# Mutating a nanobody against a DUF35 domain-containing protein

A surface that mixes nonpolar side chains with exposed loop backbone poses a chemical problem: a binder has to cover the greasy parts without burying polar groups that lack a hydrogen-bond partner. This site on a DUF35 domain-containing protein from Pseudomonadota offered such a mixture of strands and loops. All structures and binding changes here came from a computational model evaluating predicted interfaces, not from measurements.

Target sequence: MSTEQPETLPVPPTRLRTPFFMEYPLGLFNGRFSREMRDNGRLMGMVCRHCGFSMLPPQAVCSVCHGENFEDPQWVEMGPEATVAGFMSFNMPFIDTNDLSVQSSAYPVGVLMVDSPGRNAGFLWHYIGETDLSKVHNGMRVRAVFRPEAERKGLMTDILYWEPVRDPATTQGD

Starting nanobody: EVQLVESGGGVVQPGGSLRLSCVASRINFELLIFAWYRQTPGNQRDWLATIMYNGEAVYADSVKGRFTVSRDNAKNTVYLQMNSLRPEDTALYYCRDIVFDYWGQGTLVTVSS

In silico complex, binder last:
Amino acid sequence: MSTEQPETLPVPPTRLRTPFFMEYPLGLFNGRFSREMRDNGRLMGMVCRHCGFSMLPPQAVCSVCHGENFEDPQWVEMGPEATVAGFMSFNMPFIDTNDLSVQSSAYPVGVLMVDSPGRNAGFLWHYIGETDLSKVHNGMRVRAVFRPEAERKGLMTDILYWEPVRDPATTQGD
Amino acid sequence: EVQLVESGGGVVQPGGSLRLSCVASRINFELLIFAWYRQTPGNQRDWLATIMYNGEAVYADSVKGRFTVSRDNAKNTVYLQMNSLRPEDTALYYCRDIVFDYWGQGTLVTVSS
Repeated sequence: MSTEQPETLPVPPTRLRTPFFMEYPLGLFNGRFSREMRDNGRLMGMVCRHCGFSMLPPQAVCSVCHGENFEDPQWVEMGPEATVAGFMSFNMPFIDTNDLSVQSSAYPVGVLMVDSPGRNAGFLWHYIGETDLSKVHNGMRVRAVFRPEAERKGLMTDILYWEPVRDPATTQGD
Repeated sequence: EVQLVESGGGVVQPGGSLRLSCVASRINFELLIFAWYRQTPGNQRDWLATIMYNGEAVYADSVKGRFTVSRDNAKNTVYLQMNSLRPEDTALYYCRDIVFDYWGQGTLVTVSS
């Protein structure tokens, strides 16, 4: 018998109306997702049992097929690498939809297809750790850089940015 | 600006076939994931199939075995081959870019005798 109850979800998420904020509303499974980032420096997503879509952050109702995943969630570790599917050239700060705190960065924001052992990548909006935009392109590989454990709070900002992954064949010093 | 344009809808007899097309513009097509949906009046859009960037496909049980999704990255086009059509397949069919959440305008399929 377990005395732990799943955390009740904030419904609806609190939002600030600004075009320059990234918002990640809390989901039904927020507790595990947050603890895994905070404690283990890793992204835990959930694979939809109905269509195989990798949900990141995890959600009880799949945004693709609308299938319900309340029972027996299929957790998977995702990343730490991703592929840039697109990016924006201006700064966009994060906001925590529960406490309205704001964190900003000088880095561009990308849509990152985060590697998944499932059938597809999960998708996140996050910073690409490169300020020289001529070095940023679609298709590039990146890797999550987590804050030191002592600084992590179980928020998406536990990841500082996603740094470019250098191809070993092209990273040779001349 | 991203645009998704569906085509190929029409009227067909039960048991017939249609091939729908979804042409994508101004996006990095080969990295994206696309899905097909359909909608009848007064109802939510129903998911039918997803095609991954690597060509793998997943189908809703209601269309598995009858519908086939495919992609041609050179033409920035996603296809939905619909076979053994039934009157209950009558709907407005949409394609969706899952990554950026763009939708087309839809193409109407009517299955009637």

Numbering is sequential along each chain and follows no antibody scheme. At the start, binder Y37 and R96 hydrogen-bonded to the backbone of target V64 and S63, respectively, with binder W47 packed alongside. The binder's CDR3 lay against target F53, V64, A85, V111 and W125. Each trial was built on and compared with the reference, the best design so far, and its mutations were kept only if the prediction improved.

## Trial 1: V58N

V58N replaced a CDR2 valine that rested against target C51 and R119. Predicted binding was greatly reduced. N58 met target C65 in a shifted pose, and although binder T50 gained a hydrogen bond to the target backbone, binder Y37 and R96 lost theirs. The rearrangement probably cost more than it returned.

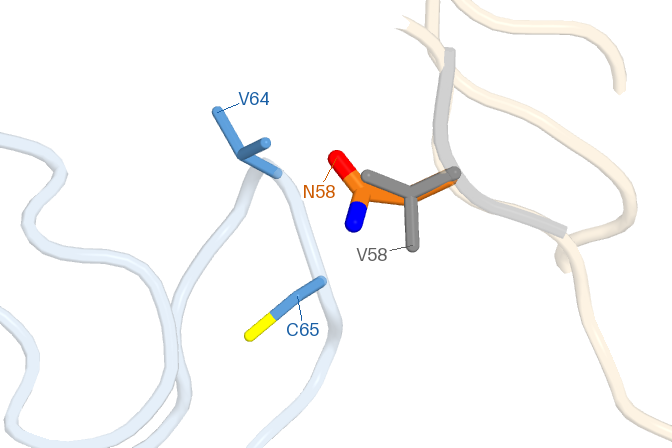
V58N near target V64 and C65, with the old binder laid onto the new pose, the old side chain in gray, the new one in orange and target residues in blue. Dashes in these pictures mark polar contacts in a single prediction; only those that persist from model to model count as bonds in the text.

## Trial 2: E30P, V58H and V99N

Binder E30 had no steady target contact, V58 lay against target C51 and R119, and binder V99 grazed target A85, V111, M113 and F123. Together, E30P, V58H and V99N were predicted to be severely damaging. The model could not place this variant reliably, so no contacts explained the loss or singled out a mutation.

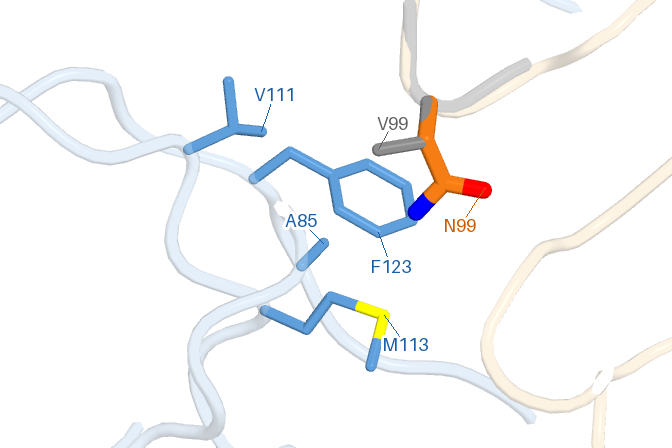
V99N near target A85, V111, M113 and F123, with the variant laid onto the earlier design's pose.

## Trial 3: Y53Q

Y53Q exchanged a CDR2 ring that leaned on target M113 for a flexible amide. Predicted binding was essentially unchanged. Q53 only brushed M113, while binder L31 picked up target G139, suggesting that the ring contributed little or was easily compensated. The starting design remained the reference.

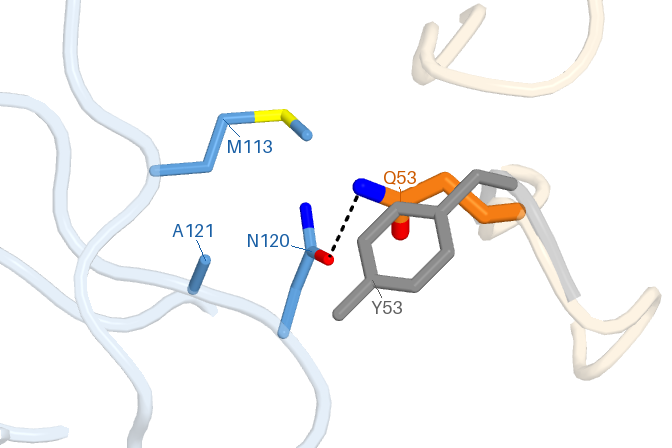
Y53Q beside target M113, N120 and A121.

## Trial 4: N28V, T50F and M52Q

This trial combined N28V in CDR1 with T50F and M52Q in CDR2. N28 had skimmed target A85 and N138, T50 had just reached target V64, and M52 had packed against target N120. Predicted binding was improved, and all three mutations entered the reference.

V28 now sat against target N138, F50 covered target C51 and F53, and binder I33 also gained contact with F53. Q52 kept the packing against target N120 and added a hydrogen bond to its backbone, which methionine's side chain cannot donate. Fuller nonpolar coverage and the new polar partner were both plausible contributors, but no mutation was tested alone.

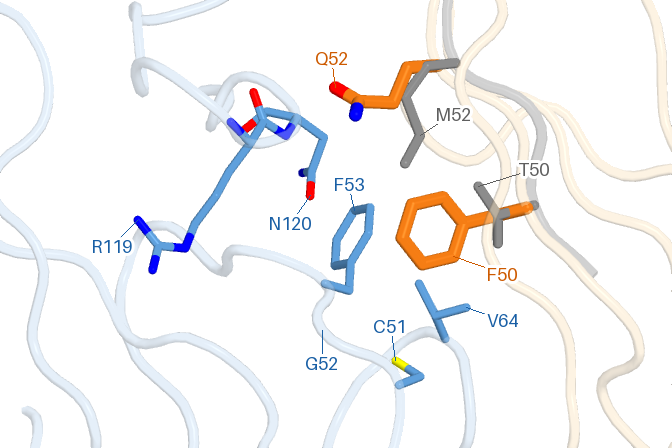
T50F and M52Q with target C51, G52, F53, V64, R119 and N120.

## Trial 5: V28F, E30G and Y53F

V28F enlarged the residue facing target N138, E30G removed a side chain with no lasting contact, and Y53F altered a ring that now grazed target R119 and A121. The combination greatly reduced predicted binding. F28 touched target G86 and N138, and binder F53 reached target M113, but binder I33 lost target F53. The bulky ring or the flexible glycine may have disturbed CDR1.

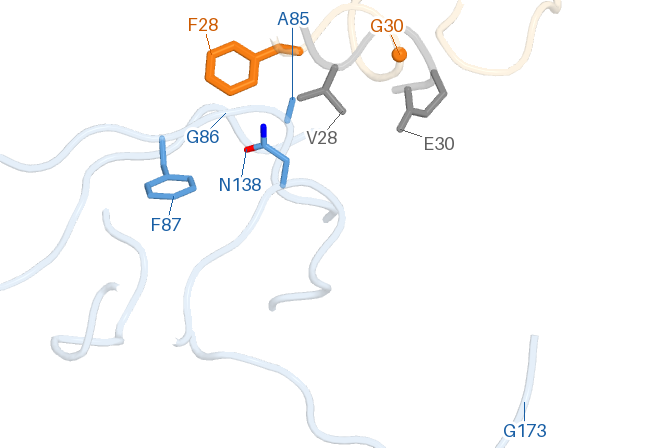
V28F and E30G near target A85, G86, F87 and N138.

## Trial 6: I33V

I33V trimmed a CDR1 side chain nestled among target F53, M113 and N120. The mutation was predicted to be damaging. V33 scarcely reached F53 and N120, and binder L31 and I98 lost their packing against target A85 and F123, respectively. Valine was probably too short to fill the space.

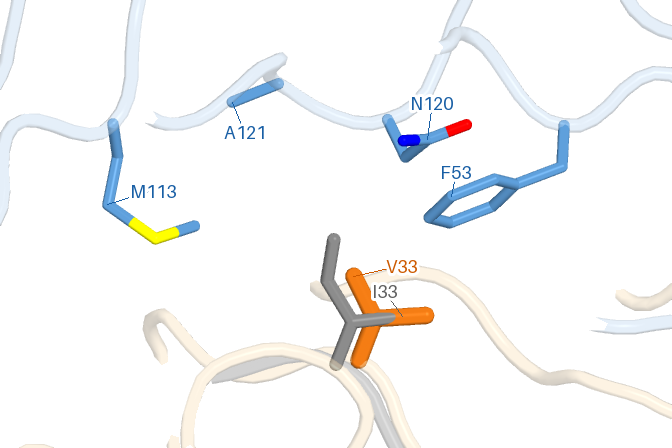
I33V among target F53, M113, N120 and A121.

## Trial 7: L31E

Binder L31 rested on target A85, and L31E put a carboxylate in its place. Predicted binding was sharply reduced. E31 made only glancing contact with target A85 and N138, the pose moved, and binder I33 and V99 lost some of their packing. A likely cause was the cost of stripping water from a charge beside a nonpolar alanine.

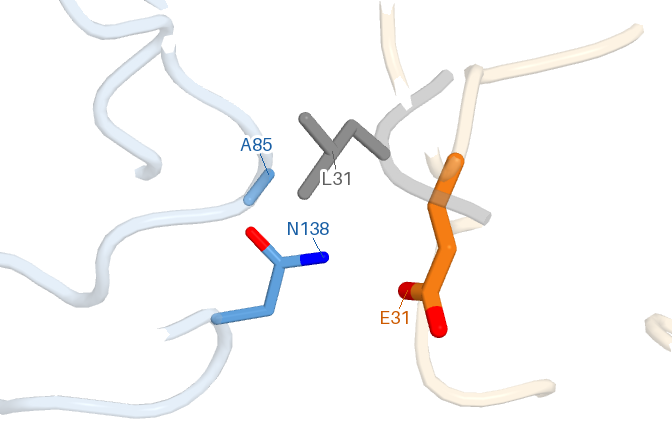
L31E near target A85 and N138, with the old binder laid onto the new pose.

## Trial 8: V99L

In CDR3, V99L lengthened a residue that sat against target M113 and F123. This reduced predicted binding. L99 kept both partners and added target V111, so the contacts did not explain the result. Leucine's different branching may have suited the loop less well.

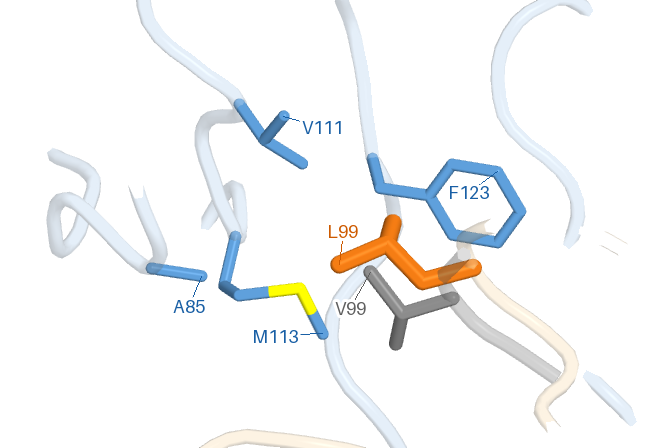
V99L with target A85, V111, M113 and F123.

## Trial 9: L31V, Q52F and F100L

L31V, Q52F and F100L changed all three CDRs. L31 had touched target A85, Q52 had bonded to the backbone of target N120, and F100 had covered target V111 and W125. The set was predicted to be highly damaging.

In a shifted pose, V31 met target A85 and G86, F52 lay against target N120 and F123 without the hydrogen bond, and L100 retained only target W125. The lost bond and thinner CDR3 packing could both have mattered.

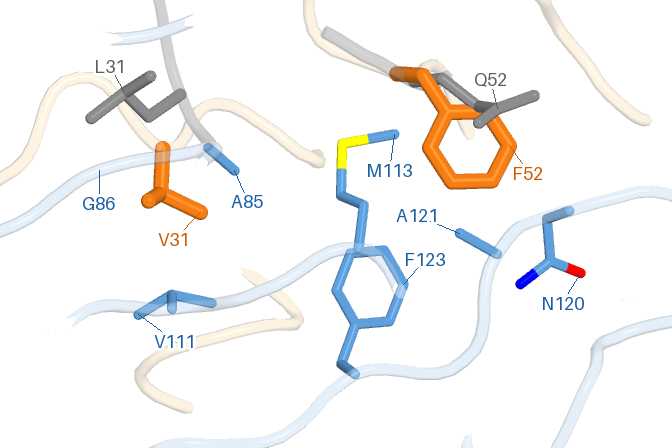
L31V and Q52F near target A85, G86, N120 and F123, with the old binder laid onto the new pose.

## Trial 10: V58N

V58N was applied to the current reference, in which the valine only grazed target C51. The mutation was predicted to be advantageous and was carried forward. N58 hydrogen-bonded to the backbone of C51, and binder F50 extended its packing to target G52 and N120.

The same mutation had greatly reduced predicted binding in trial 1, and the two backgrounds differed only by N28V, T50F and M52Q. Here the valine had little packing to lose, and the remodelled CDR2 may have held the amide within reach of the backbone.

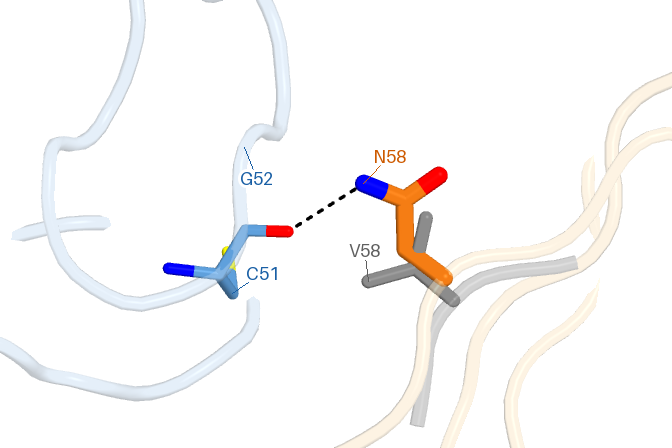
V58N beside target C51 and G52.

## Trial 11: I33F

I33F placed a ring where isoleucine contacted target F53, M113 and N120. Predicted binding was strongly reduced. F33 kept the first two partners, but binder Q52 and N58 both lost their hydrogen bonds to the target backbone. Taken with I33V, this suggested a space of limited size, which valine underfilled and phenylalanine crowded.

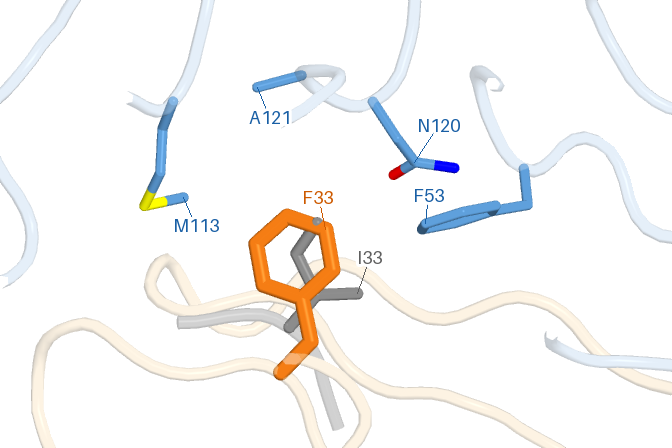
I33F among target F53, M113, N120 and A121.

## Trial 12: Y53S

Y53S shrank a CDR2 residue that by now had no persistent target contact. It improved predicted binding, and the variant became the reference. S53 made no steady contact either, so the interface offered no direct explanation. An effect on loop conformation was one possibility.

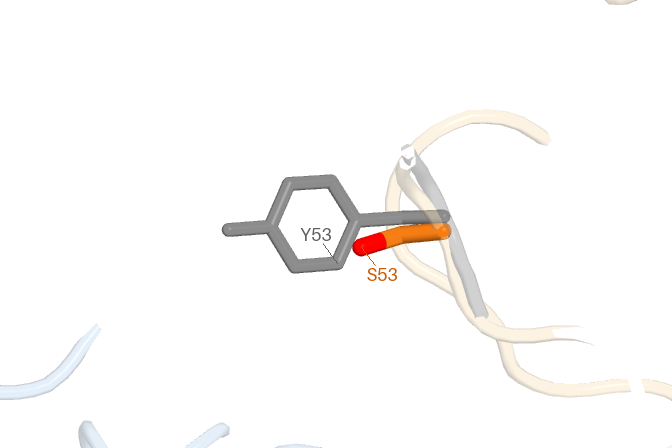
Y53S, with no target residue close enough to be drawn.

## Trial 13: E30R, F50T and Q52M

E30R reversed a charge with no steady target partner, while F50T and Q52M restored starting residues. F50 had covered target C51, G52, F53 and N120, and Q52 had bonded to the backbone of N120. Predicted binding was greatly reduced.

The pose shifted, with R30 brushing target G139 and T50 only skimming target C51 and V64. M52 packed against target G52, F53 and N120, but the hydrogen bonds from binder positions 52 and 58 were gone. This fitted the idea that the CDR2 residues worked together, although E30R could also have contributed.

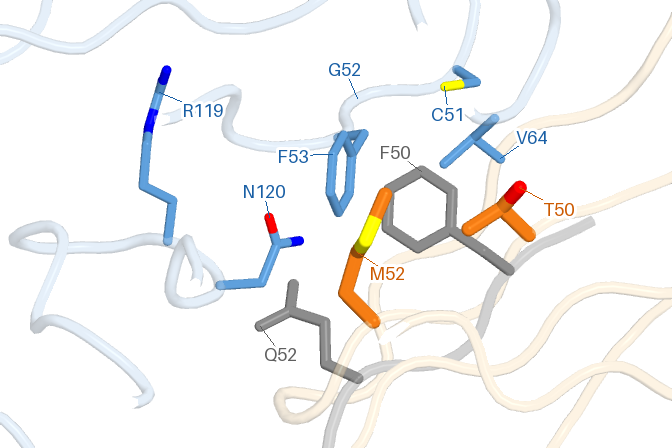
F50T and Q52M near target C51, G52, F53, V64 and N120, with the old binder laid onto the new pose.

## Trial 14: L32W

L32W enlarged a CDR1 residue in marginal contact with target A85. It was predicted to be damaging. W32 touched A85 just as lightly, leaving the loss unexplained by contacts. The indole may have been hard to accommodate within the loop.

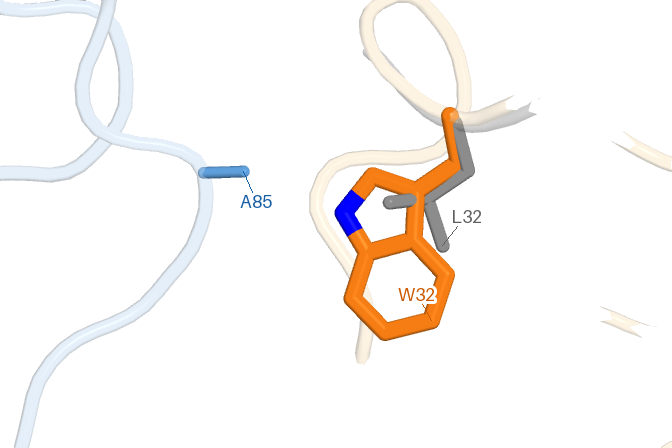
L32W beside target A85.

## Trial 15: V28M, Q52N and R96F

Binder V28 lay against target N138, while binder Q52 and R96 bonded to the backbone of target N120 and S63, respectively. Combining V28M, Q52N and R96F was predicted to be severely damaging, and no dependable pose emerged. Phenylalanine could not replace arginine's side-chain hydrogen bonding, and asparagine might have been too short, but neither effect was isolated.

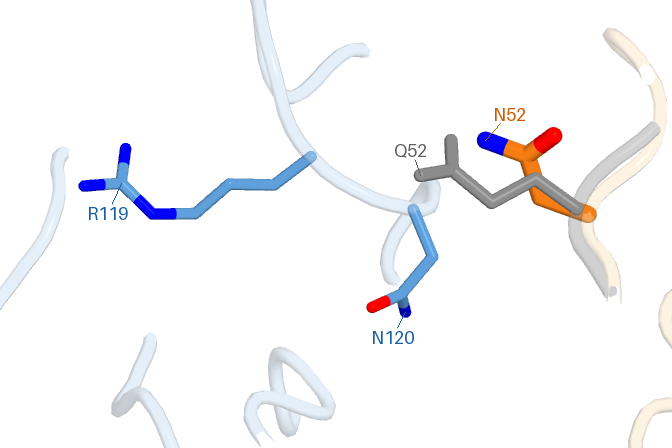
Q52N near target R119 and N120, with the variant laid onto the earlier design's pose.

## Trial 16: L31I

L31I moved the branch point of a binder side chain resting on target T83 and A85. It was predicted to be tolerated, with no clear gain, so the reference kept leucine. I31 held both contacts, and binder F100 gained target A85. Unlike glutamate, isoleucine preserved the nonpolar character that this spot seemed to prefer.

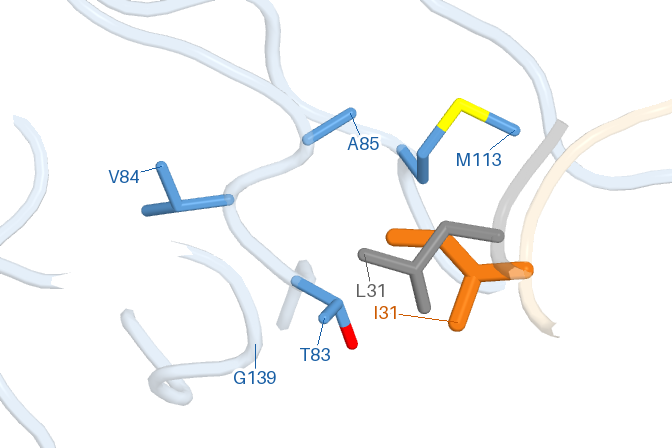
L31I with target T83, V84, A85, M113 and G139.

## What this target wants from a binder

The best design came from trial 12 and carried N28V, T50F, M52Q, Y53S and V58N. Its modelled interface was confident, and predicted binding was greatly improved over the start.

Final sequence: EVQLVESGGGVVQPGGSLRLSCVASRIVFELLIFAWYRQTPGNQRDWLAFIQSNGEANYADSVKGRFTVSRDNAKNTVYLQMNSLRPEDTALYYCRDIVFDYWGQGTLVTVSS

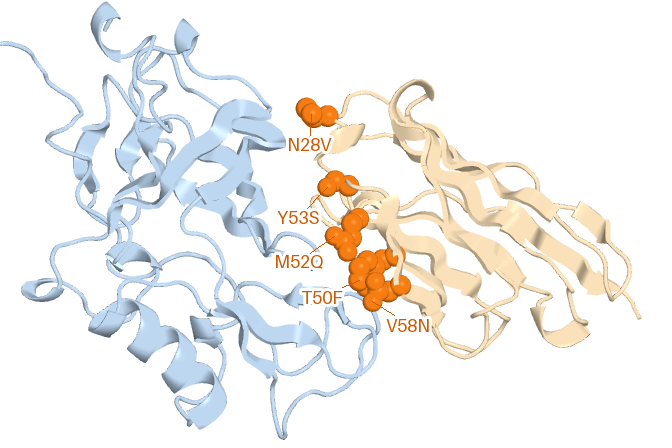
The whole final complex, with the target in pale blue, the binder in pale orange and side chains that differ from the start as orange spheres.

The predictions favored a closely fitted nonpolar center, with binder I33, F50, I98 and V99 together covering target F53, M113 and F123. Around it, binder W47 lay against target C51, V64 and C65, binder F100 against target V111, and binder V28 against target N138. Either leucine or isoleucine at binder position 31 suited target T83 and A85.

They also favored polar side chains that reached the target's loop backbone: binder Y37 to target V64, R96 to S63, Q52 to N120 and N58 to C51. The last of these paid off only in the background containing V28, F50 and Q52.

The predictions argued against glutamate at binder position 31, smaller or larger residues at 33, extra bulk at 32 or 99, and combinations that gave up those backbone hydrogen bonds.